The surface this nanobody covers on its target, a DUF4303 domain-containing protein from Leifsonia, is built mostly of loops, with some helix and a little strand. Tyrosines, leucines and valines lie there among charged and polar side chains.

The target sequence: MGVLPSDDYERIRSAIRDAARSAWRDLRAARPDETFYYFGLATTPQSHRPAPTASSREGLDRTIAGYREQLVELLHDEVRWSDLESPYALYGDAHFHAVDGLFDALGDPFDRAEDVNATLREAMVEALQELDAEGFFGEGAARDAVVVDVTVRDGATTLAGLASAGRLNPAAALQGYGRAAG

The starting nanobody (VHH): QVQLQESGGGLVQPGGSLRLSCAASGFSLSGYNMSWVRQAPGEGREWVSDIRALGNLKFYADSVKGRFTIARDNVKNTLYLLMDSLKSDDTAVYYCARGLGFPPPDDLDGYDHWGQGTQVTVSS

A model of the two together, with the target as the first chain:
């Protein structure tokens, strides 16, 4: 309840969950031969409507190859967990148009109180917890191979300290997880 | 509400210079990959330049390399395109756009927000 009416909070969380489900279901269907290891919702310190992203081993290789064609050599660890350098950044973003209306109704993100923004980020985490409870990210060893997170980007820096990765993933999945350059 | 608003276009002689601005609101510009894309009358969209959040890397289309410079000012939350040695072929509406991955992009569908554009006309 807190800073949002309970019905509004639940509506926002459910809309995010449903949009993410649709986006990533479409992605997996479009790329059935790829091995996805990361699914994320990227937002900002002002809790803008989250942008979907996902990463696969094959997509990571394509990112590296694309930079190499521009004479820039990047290591896998520099981009492995990037929300923005994946070929699948924003994949399925059209499904989030329904979420746009809900966020727009809350006013300009830069004018919102921080406790509202924190509540919105909590809704993002809970939406992903609900997907995980449905088995969307797999079970057992398959689940341990996938990281799910909500990230907050401020410039080139991904802000640590939301503890969302620990709330969203089994400990085994977090082996080697880290935010390199943000 | 995410908004991008270009300005700084105009009429300029060949060989001249122009600086385009793209004021961003509703998000922090520095956290995103940003592009300039142009469209000449009756033509398709042509990617011009990109600046990455990663390492602040900058990329340019071959047609503008060495003449154009992309930059951003995180304090003013504004993206720039500094255009030197302008040619008639540079005549176009110039858009700033947020999103999309690799320069040069294979597909412009990945941009989630576009400005309304600013006209650049290079004519004697």
């Amino acid at each position: 309840m807190g800073v949002l009416p309970s019905d509004d909070y639940e509506r926002i969380r459910s809309a995010i969950r449903d949009a993410a489900r649709s986006a990533w279901r479409d992605l997996r269907a479009a790329r059935p031969d790829e091995t996805f290891y990361y699914f994320g919702l990227a937002t900002t310190p002002q809790s803008h409507r989250p942008a979907p992203t996902a990463s696969s081993r094959e997509g990571l290789d394509r990112t590296i190859a694309g930079y190499r064609e521009q004479l820039v050599e990047l290591l896998h660890d520099e981009v492995r967990w990037s929300d923005l350098e994946s070929p699948y950044a924003l994949y399925g973003d059209a499904h989030f148009h329904a979420v746009d209306g809900l966020f727009d109704a809350l006013g300009d993100p830069f004018d919102r109180a921080e406790d509202v923004n924190a509540t919105l980020r909590e809704a993002m985490v809970e939406a992903l917890q609900e997907l995980d409870a449905e088995g969307f990210f797999g079970e057992g060893a398959a689940r341990d191979a996938v990281v799910v997170d909500v990230t907050v980007r401020d410039g080139a820096t991904t802000l640590a300290g939301l503890a969302s990765a620990g709330r969203l993933n089994p400990a085994a999945a977090l082996q080697g997880y880290g935010r390199a350059a943000g | 509400q995410v908004q991008l608003q270009e300005s700084g276009g105009g009429l300029v002689q060949p060989g001249g210079s122009l600086r385009l601005s793209c004021a961003a609101s509703g998000f922090s510009l520095s956290g995103y990959n940003m592009s300039w894309v142009r469209q000449a009358p009756g033509e398709g969209r042509e990617w011009v330049s990109d600046i990455r959040a990663l390492g602040n890397l900058k990329f340019y289309a071959d047609s503008v390399k060495g003449r154009f410079t992309i930059a951003r000012d995180n304090v003013k939350n504004t993206l720039y395109l500094l255009m030197d040695s302008l040619k008639s072929d540079d005549t176009a509406v110039y858009y700033c756009a947020r999103g999309l991955g690799f320069p040069p992009p294979d597909d412009l569908d990945g941009y989630d927000h576009w400005g309304q554009g600013t006209q650049v006309t290079v004519s004697s």

Every structure and every effect on binding described here was computed, and none was measured. Residues are numbered sequentially along each chain rather than by an antibody scheme. All swaps were in the binder, and the target's residues are identified as such.

## Trial 1: F27->N

The CDR1 swap F27->N was predicted to weaken binding. It traded an aromatic ring for a small amide, but neither this variant nor the starting design settled reliably on the target, so contacts could not explain the result. The start remained the running best.

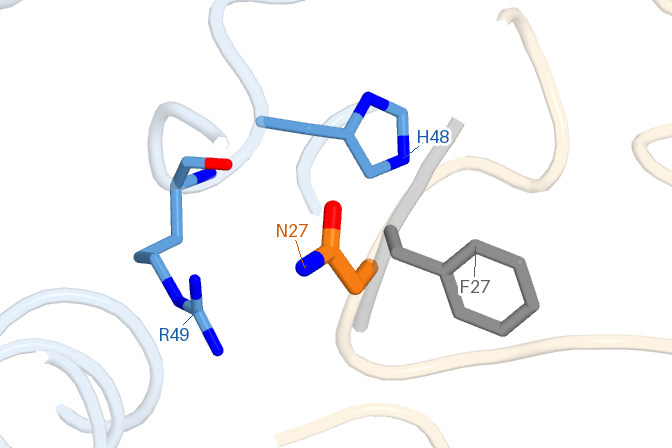
F27->N near target H48 and R49, with the old binder laid onto the new pose, the old side chain gray, the new one orange and target residues blue. Here and below, any dashes link polar atoms that lie close in one sampled model; a bond that most other predictions lack is treated as absent in the text.

## Trial 2: N33->K

N33->K, also in CDR1, was predicted to destabilize the complex and was dropped. A short neutral side chain became long and positive, again with no dependable interface to interpret before or after.

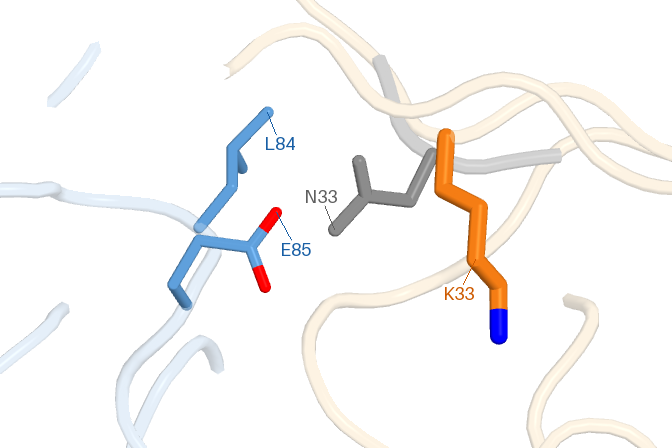
N33->K beside target L84 and E85.

## Trial 3: A53->V

In CDR2, A53->V was predicted to stabilize the complex, and it became the running best. The binder now took up a well-defined position, with V53 against target L84 and A156. Valine's extra methyl groups probably filled a small hydrophobic space that alanine left open.

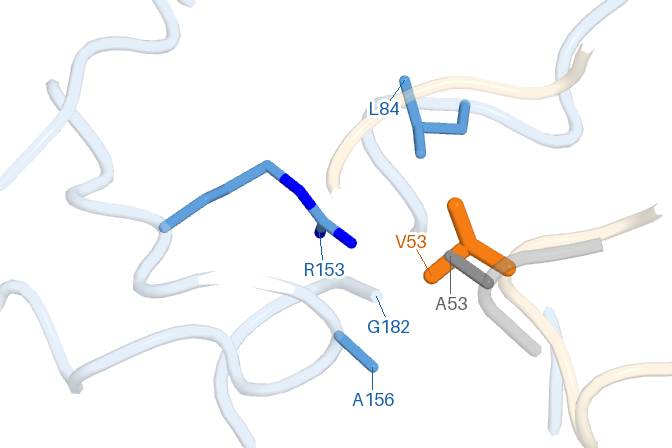
A53->V among target L84, R153, A156 and G182.

## Trial 4: G101->Y

The CDR3 swap G101->Y was predicted to weaken binding and was not kept. G101 had made no lasting contact with the target, and with tyrosine the binder's placement became uncertain. The loop, as it then stood, may have lacked the room or flexibility for a large ring.

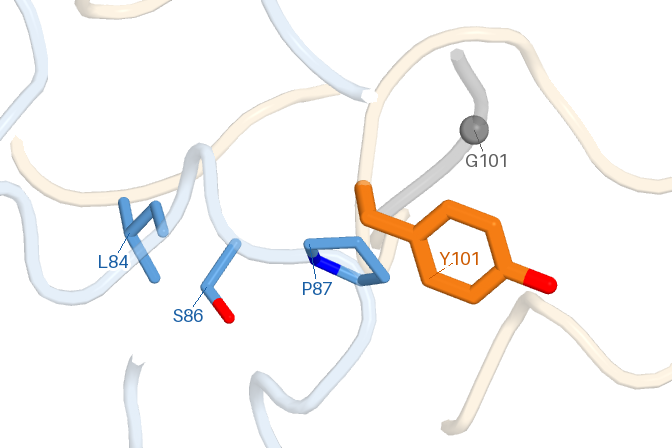
G101->Y with target L84, S86 and P87.

## Trial 5: F102->H

One position along, F102->H was predicted to destabilize the complex. F102 had rested against target T63 and P87, whereas the histidine variant found no clear position. A smaller, more polar ring probably made a poorer partner for the threonine methyl and the proline ring. Phenylalanine stayed.

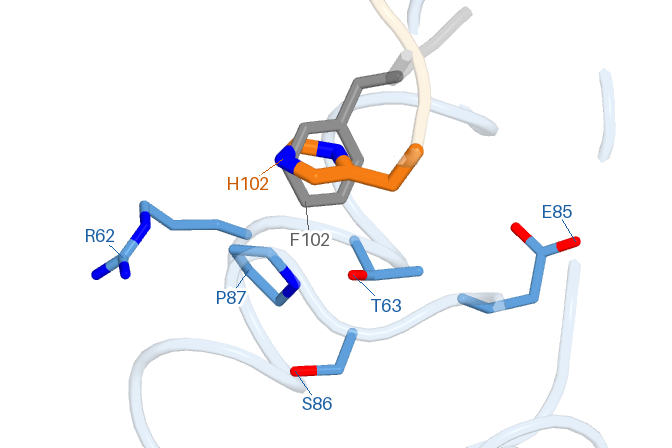
F102->H near target R62, T63 and P87.

## Trial 6: G31->Y

G31->Y in CDR1 was predicted to leave binding about the same. The glycine backbone had hydrogen-bonded to target R153, while the tyrosine lay against target R153 and D154. Binder Y32 gained packing and a hydrogen bond with that arginine, and F102 reached target G66, but V53 lost touch with target A156. Gains and losses apparently cancelled, and the running best kept G31.

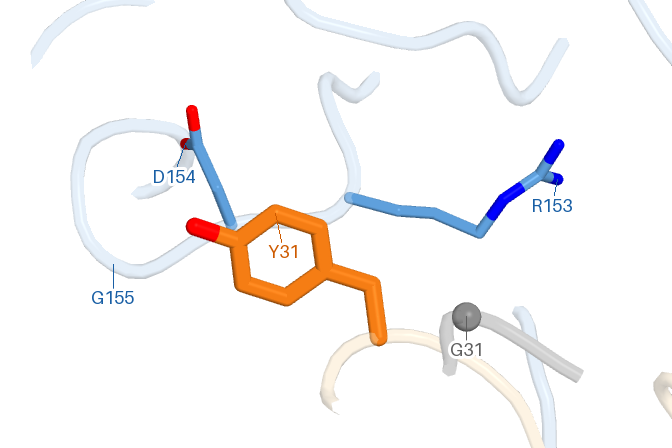
G31->Y beside target R153, D154 and G155.

## Trial 7: P103->H

Back in CDR3, P103->H was predicted to weaken binding. The proline had leaned on target Y67, a common pairing of a nonpolar ring with an aromatic one. With histidine the binder could not be placed reliably, perhaps because a polar ring suited this spot poorly. The swap was dropped.

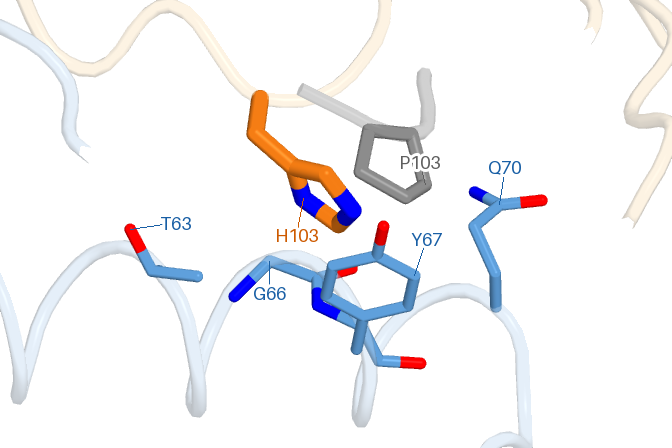
P103->H, with the variant laid onto the earlier design's pose, near target T63, G66, Y67 and Q70.

## Trial 8: N33->V, L54->F and F102->R

Together, N33->V, L54->F and F102->R, one in each CDR, were predicted to destabilize the complex severely. N33 had hydrogen-bonded to target E85 and the backbone of target L84. L54 had nestled among target Y67, L74 and E85, and F102 against target T63 and P87.

The variant had no trustworthy pose and was discarded. Valine lacks asparagine's hydrogen-bonding side chain, phenylalanine is bulkier than leucine, and arginine puts a charge in place of a nonpolar ring. Any of these could have contributed.

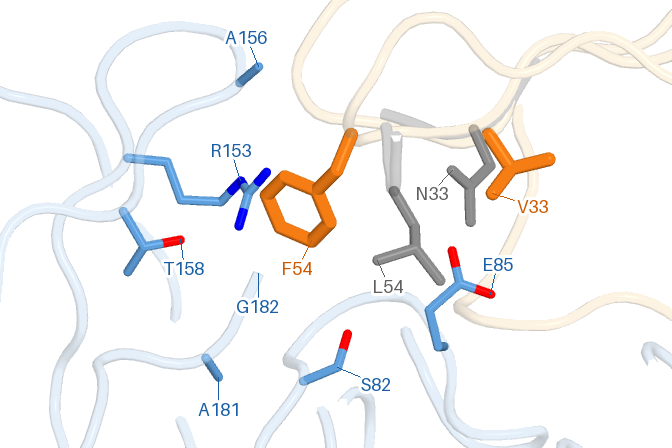
L54->F and N33->V, with the variant laid onto the earlier design's pose, near target S82, E85, R153 and A156.

## Trial 9: R52->Y

The CDR2 swap R52->Y was predicted to weaken binding greatly. R52 had formed a salt bridge with target E85 and a hydrogen bond to target Y67, and without it the binder lost its defined position. Tyrosine can donate a hydrogen bond but cannot balance a glutamate's charge, so the missing salt bridge was a likely cause. R52 stayed.

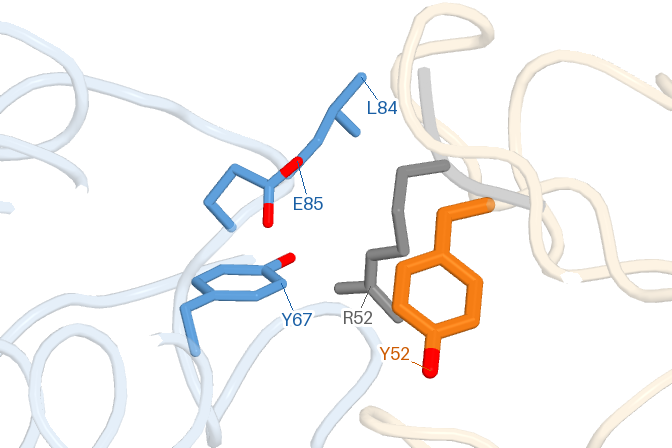
R52->Y with target Y67, L84 and E85.

## Trial 10: V53->F

Next door, V53->F was predicted to destabilize the complex sharply. Valine had fitted against target L84 and A156, but phenylalanine left the binder without a settled placement. Taken with the alanine result, this suggested a space of limited size, underfilled by a methyl group and crowded by a ring. Valine was retained.

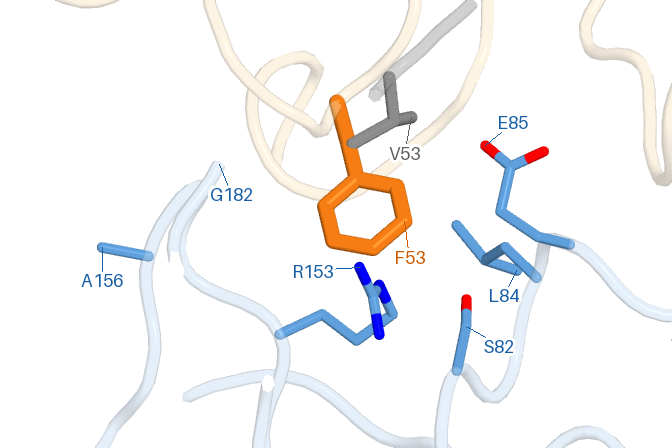
V53->F among target L84, E85, R153 and A156.

## Trial 11: R52->Y and V53->D

Pairing R52->Y with V53->D was predicted to weaken binding by a wide margin, and neither was kept. No credible interface replaced the bonds from R52 to target Y67 and E85, or the fit of V53 against target L84 and A156. Aspartate would be an awkward match for those nonpolar neighbours, but R52->Y had been very costly alone, so the aspartate's share was unknown.

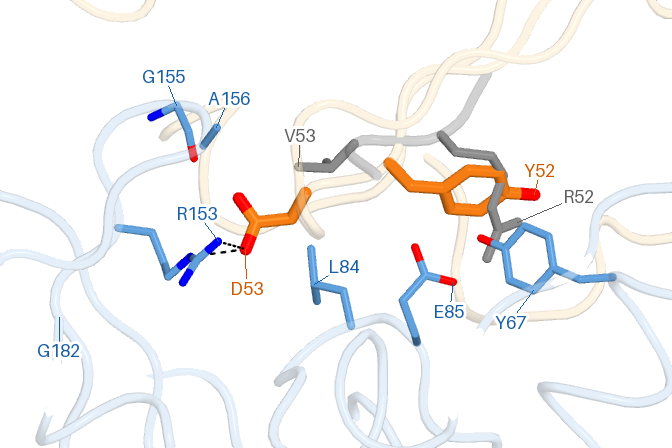
V53->D and R52->Y near target Y67, L84, E85 and A156.

## Trial 12: F102->Y, P103->L and D112->Y

The CDR3 swaps F102->Y, P103->L and D112->Y were predicted to leave the complex about as stable as before. Y102 held on to target P87 and touched target R62 in place of T63, while L103 met target Y67 as proline had. Y112 stayed against target L90 and removed a negative charge close to target D93. Binder L57 also reached target V72.

Largely preserved packing may explain why this set was tolerated, though easing the charge repulsion brought no evident net benefit. The running best was unchanged.

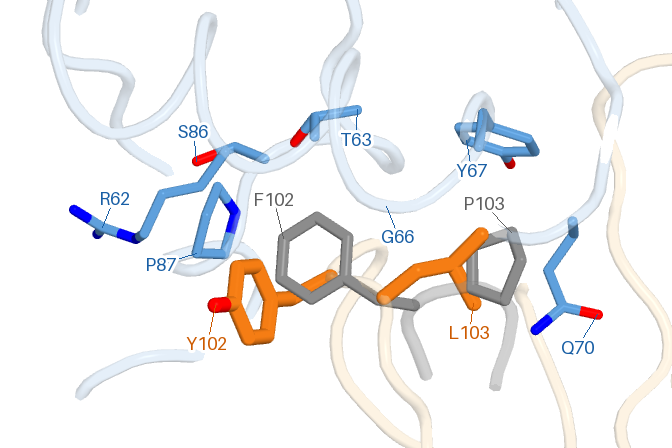
F102->Y and P103->L with target R62, T63, Y67 and P87.

## Trial 13: L54->I, G55->R and G110->R

L54->I and G55->R in CDR2, with G110->R in CDR3, were predicted to strengthen binding, and all three joined V53 in the running best. I54 kept leucine's contacts with target Y67 and L74 and touched target E78 instead of E85. Neither glycine had engaged the target consistently. Now R55 formed a salt bridge with target E78 and a hydrogen bond to the backbone of target E73, while R110 lay against target P87 and hydrogen-bonded to the backbone of target P87 and A89.

Elsewhere, L57 met target V72, and D112 no longer sat close to target D93. Arginine's reach and charge suit carboxylates and backbone carbonyls, which plausibly explained the gain, but no swap was tested alone.

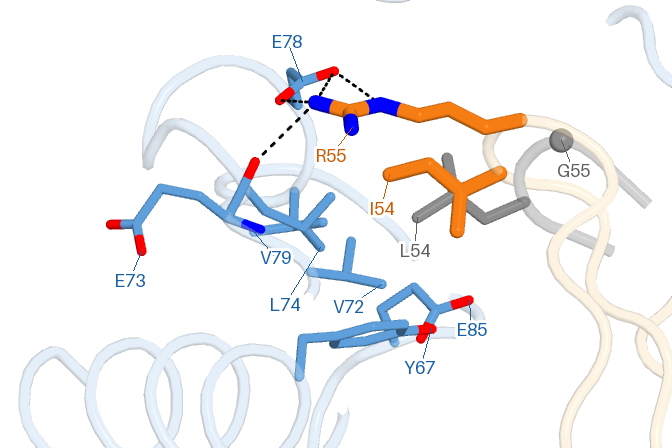
L54->I and G55->R among target Y67, E73, L74, E78 and E85.

## Trial 14: P103->L and Y111->S

With P103->L and Y111->S in CDR3, predicted binding was essentially unchanged. In the running best, P103 now touched target Q70 and Y111 only grazed target L90. Neither replacement made a persistent contact, suggesting that these side chains contributed little to the interface. The pair was not carried forward.

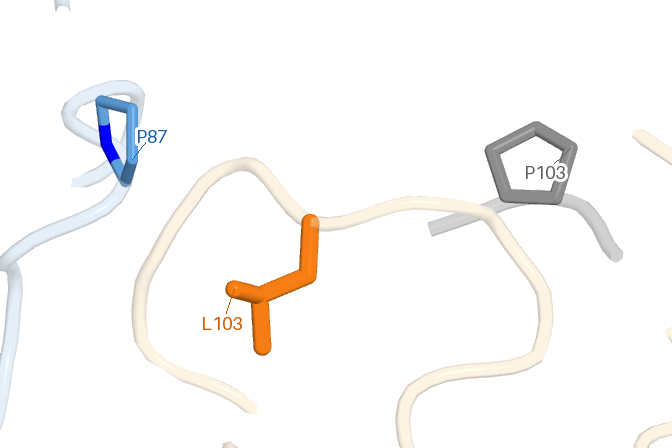
P103->L and target P87, with the old binder laid onto the new pose.

## Trial 15: G26->W and F59->T

G26->W in CDR1 and F59->T in CDR2 were together predicted to destabilize the complex. G26 had brushed target H48 and F110, and the tryptophan lay against target D108 instead. F59 had covered target Y67, Q70 and V72, none of which threonine held. R55 gained contact with target L74, while D112 lost target L90. Removing the phenylalanine ring seemed the likelier cause, although the swaps were not separated. Both were dropped.

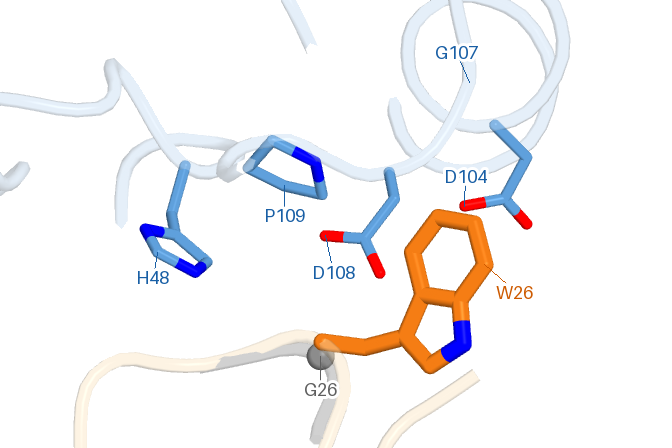
G26->W near target H48, D108 and P109, with the old binder laid onto the new pose.

## Trial 16: L100->G and G101->Y

The adjacent CDR3 swaps L100->G and G101->Y were predicted to stabilize the complex, and both were kept. L100 had only skimmed target L84 and A89, and G100 still lightly touched the former. Y101 settled against target S86 and P87, where glycine had offered no steady contact. Around them, N33 regained its hydrogen bond to the backbone of target L84, F102 reached target Y67, and I54 exchanged target Y67 for E85.

The same tyrosine had been predicted to weaken binding in trial 4. A neighbouring glycine may have given it room or flexibility, but the swaps from trial 13 were also present now, so the reversal could not be assigned to G100 alone.

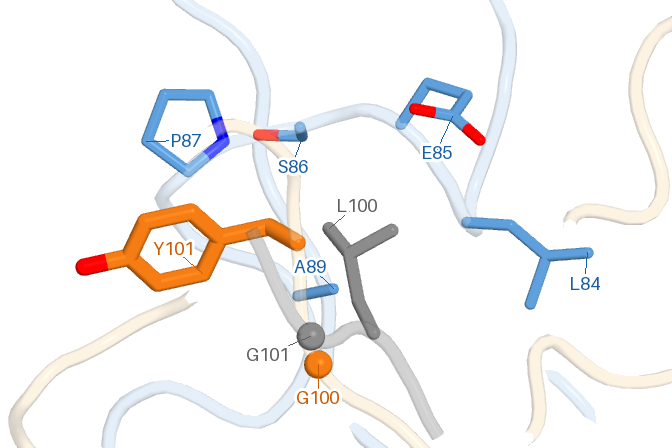
G101->Y and L100->G beside target L84, S86, P87 and A89.

## What this target wants from a binder

The design from trial 16 was the best overall and was predicted to bind far more strongly than the start, through a confidently modelled interface. It carried A53->V, L54->I, G55->R, L100->G, G101->Y and G110->R.

Its sequence: QVQLQESGGGLVQPGGSLRLSCAASGFSLSGYNMSWVRQAPGEGREWVSDIRVIRNLKFYADSVKGRFTIARDNVKNTLYLLMDSLKSDDTAVYYCARGGYFPPPDDLDRYDHWGQGTQVTVSS

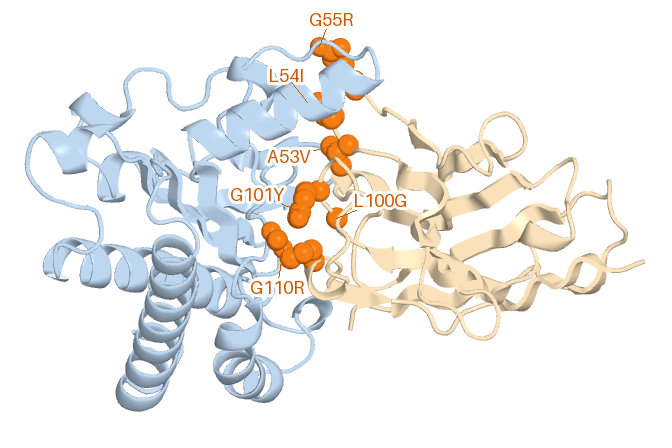
The whole final complex, with the target pale blue, the binder pale orange and side chains that differ from the start as orange spheres.

The predictions favored a CDR2 that combined positive charge with well-sized nonpolar side chains. The clearest evidence was for arginine at 52, facing target E85 and Y67, and valine at 53, against target L84 and A156. Combined swaps also supported an aliphatic residue at 54, arginine at 55 beside target E78, and phenylalanine at 59 across target Y67, Q70 and V72.

In CDR3, they favored phenylalanine at 102, which ended against target G66, Y67 and Q70, with tyrosine tolerated in one combination. Tyrosine at 101 following a glycine, and arginine at 110, engaged the target loop around P87, though each was gained alongside other swaps. In CDR1, the G31 backbone and N33 supplied hydrogen bonds to target R153 and the backbone of target L84, respectively.

The predictions disfavored tyrosine at 52, alanine or phenylalanine at 53, histidine at 102 or 103, and tyrosine at 101 without accompanying changes. Asparagine at 27 and lysine at 33 also fared poorly, though only in a design that had no defined pose.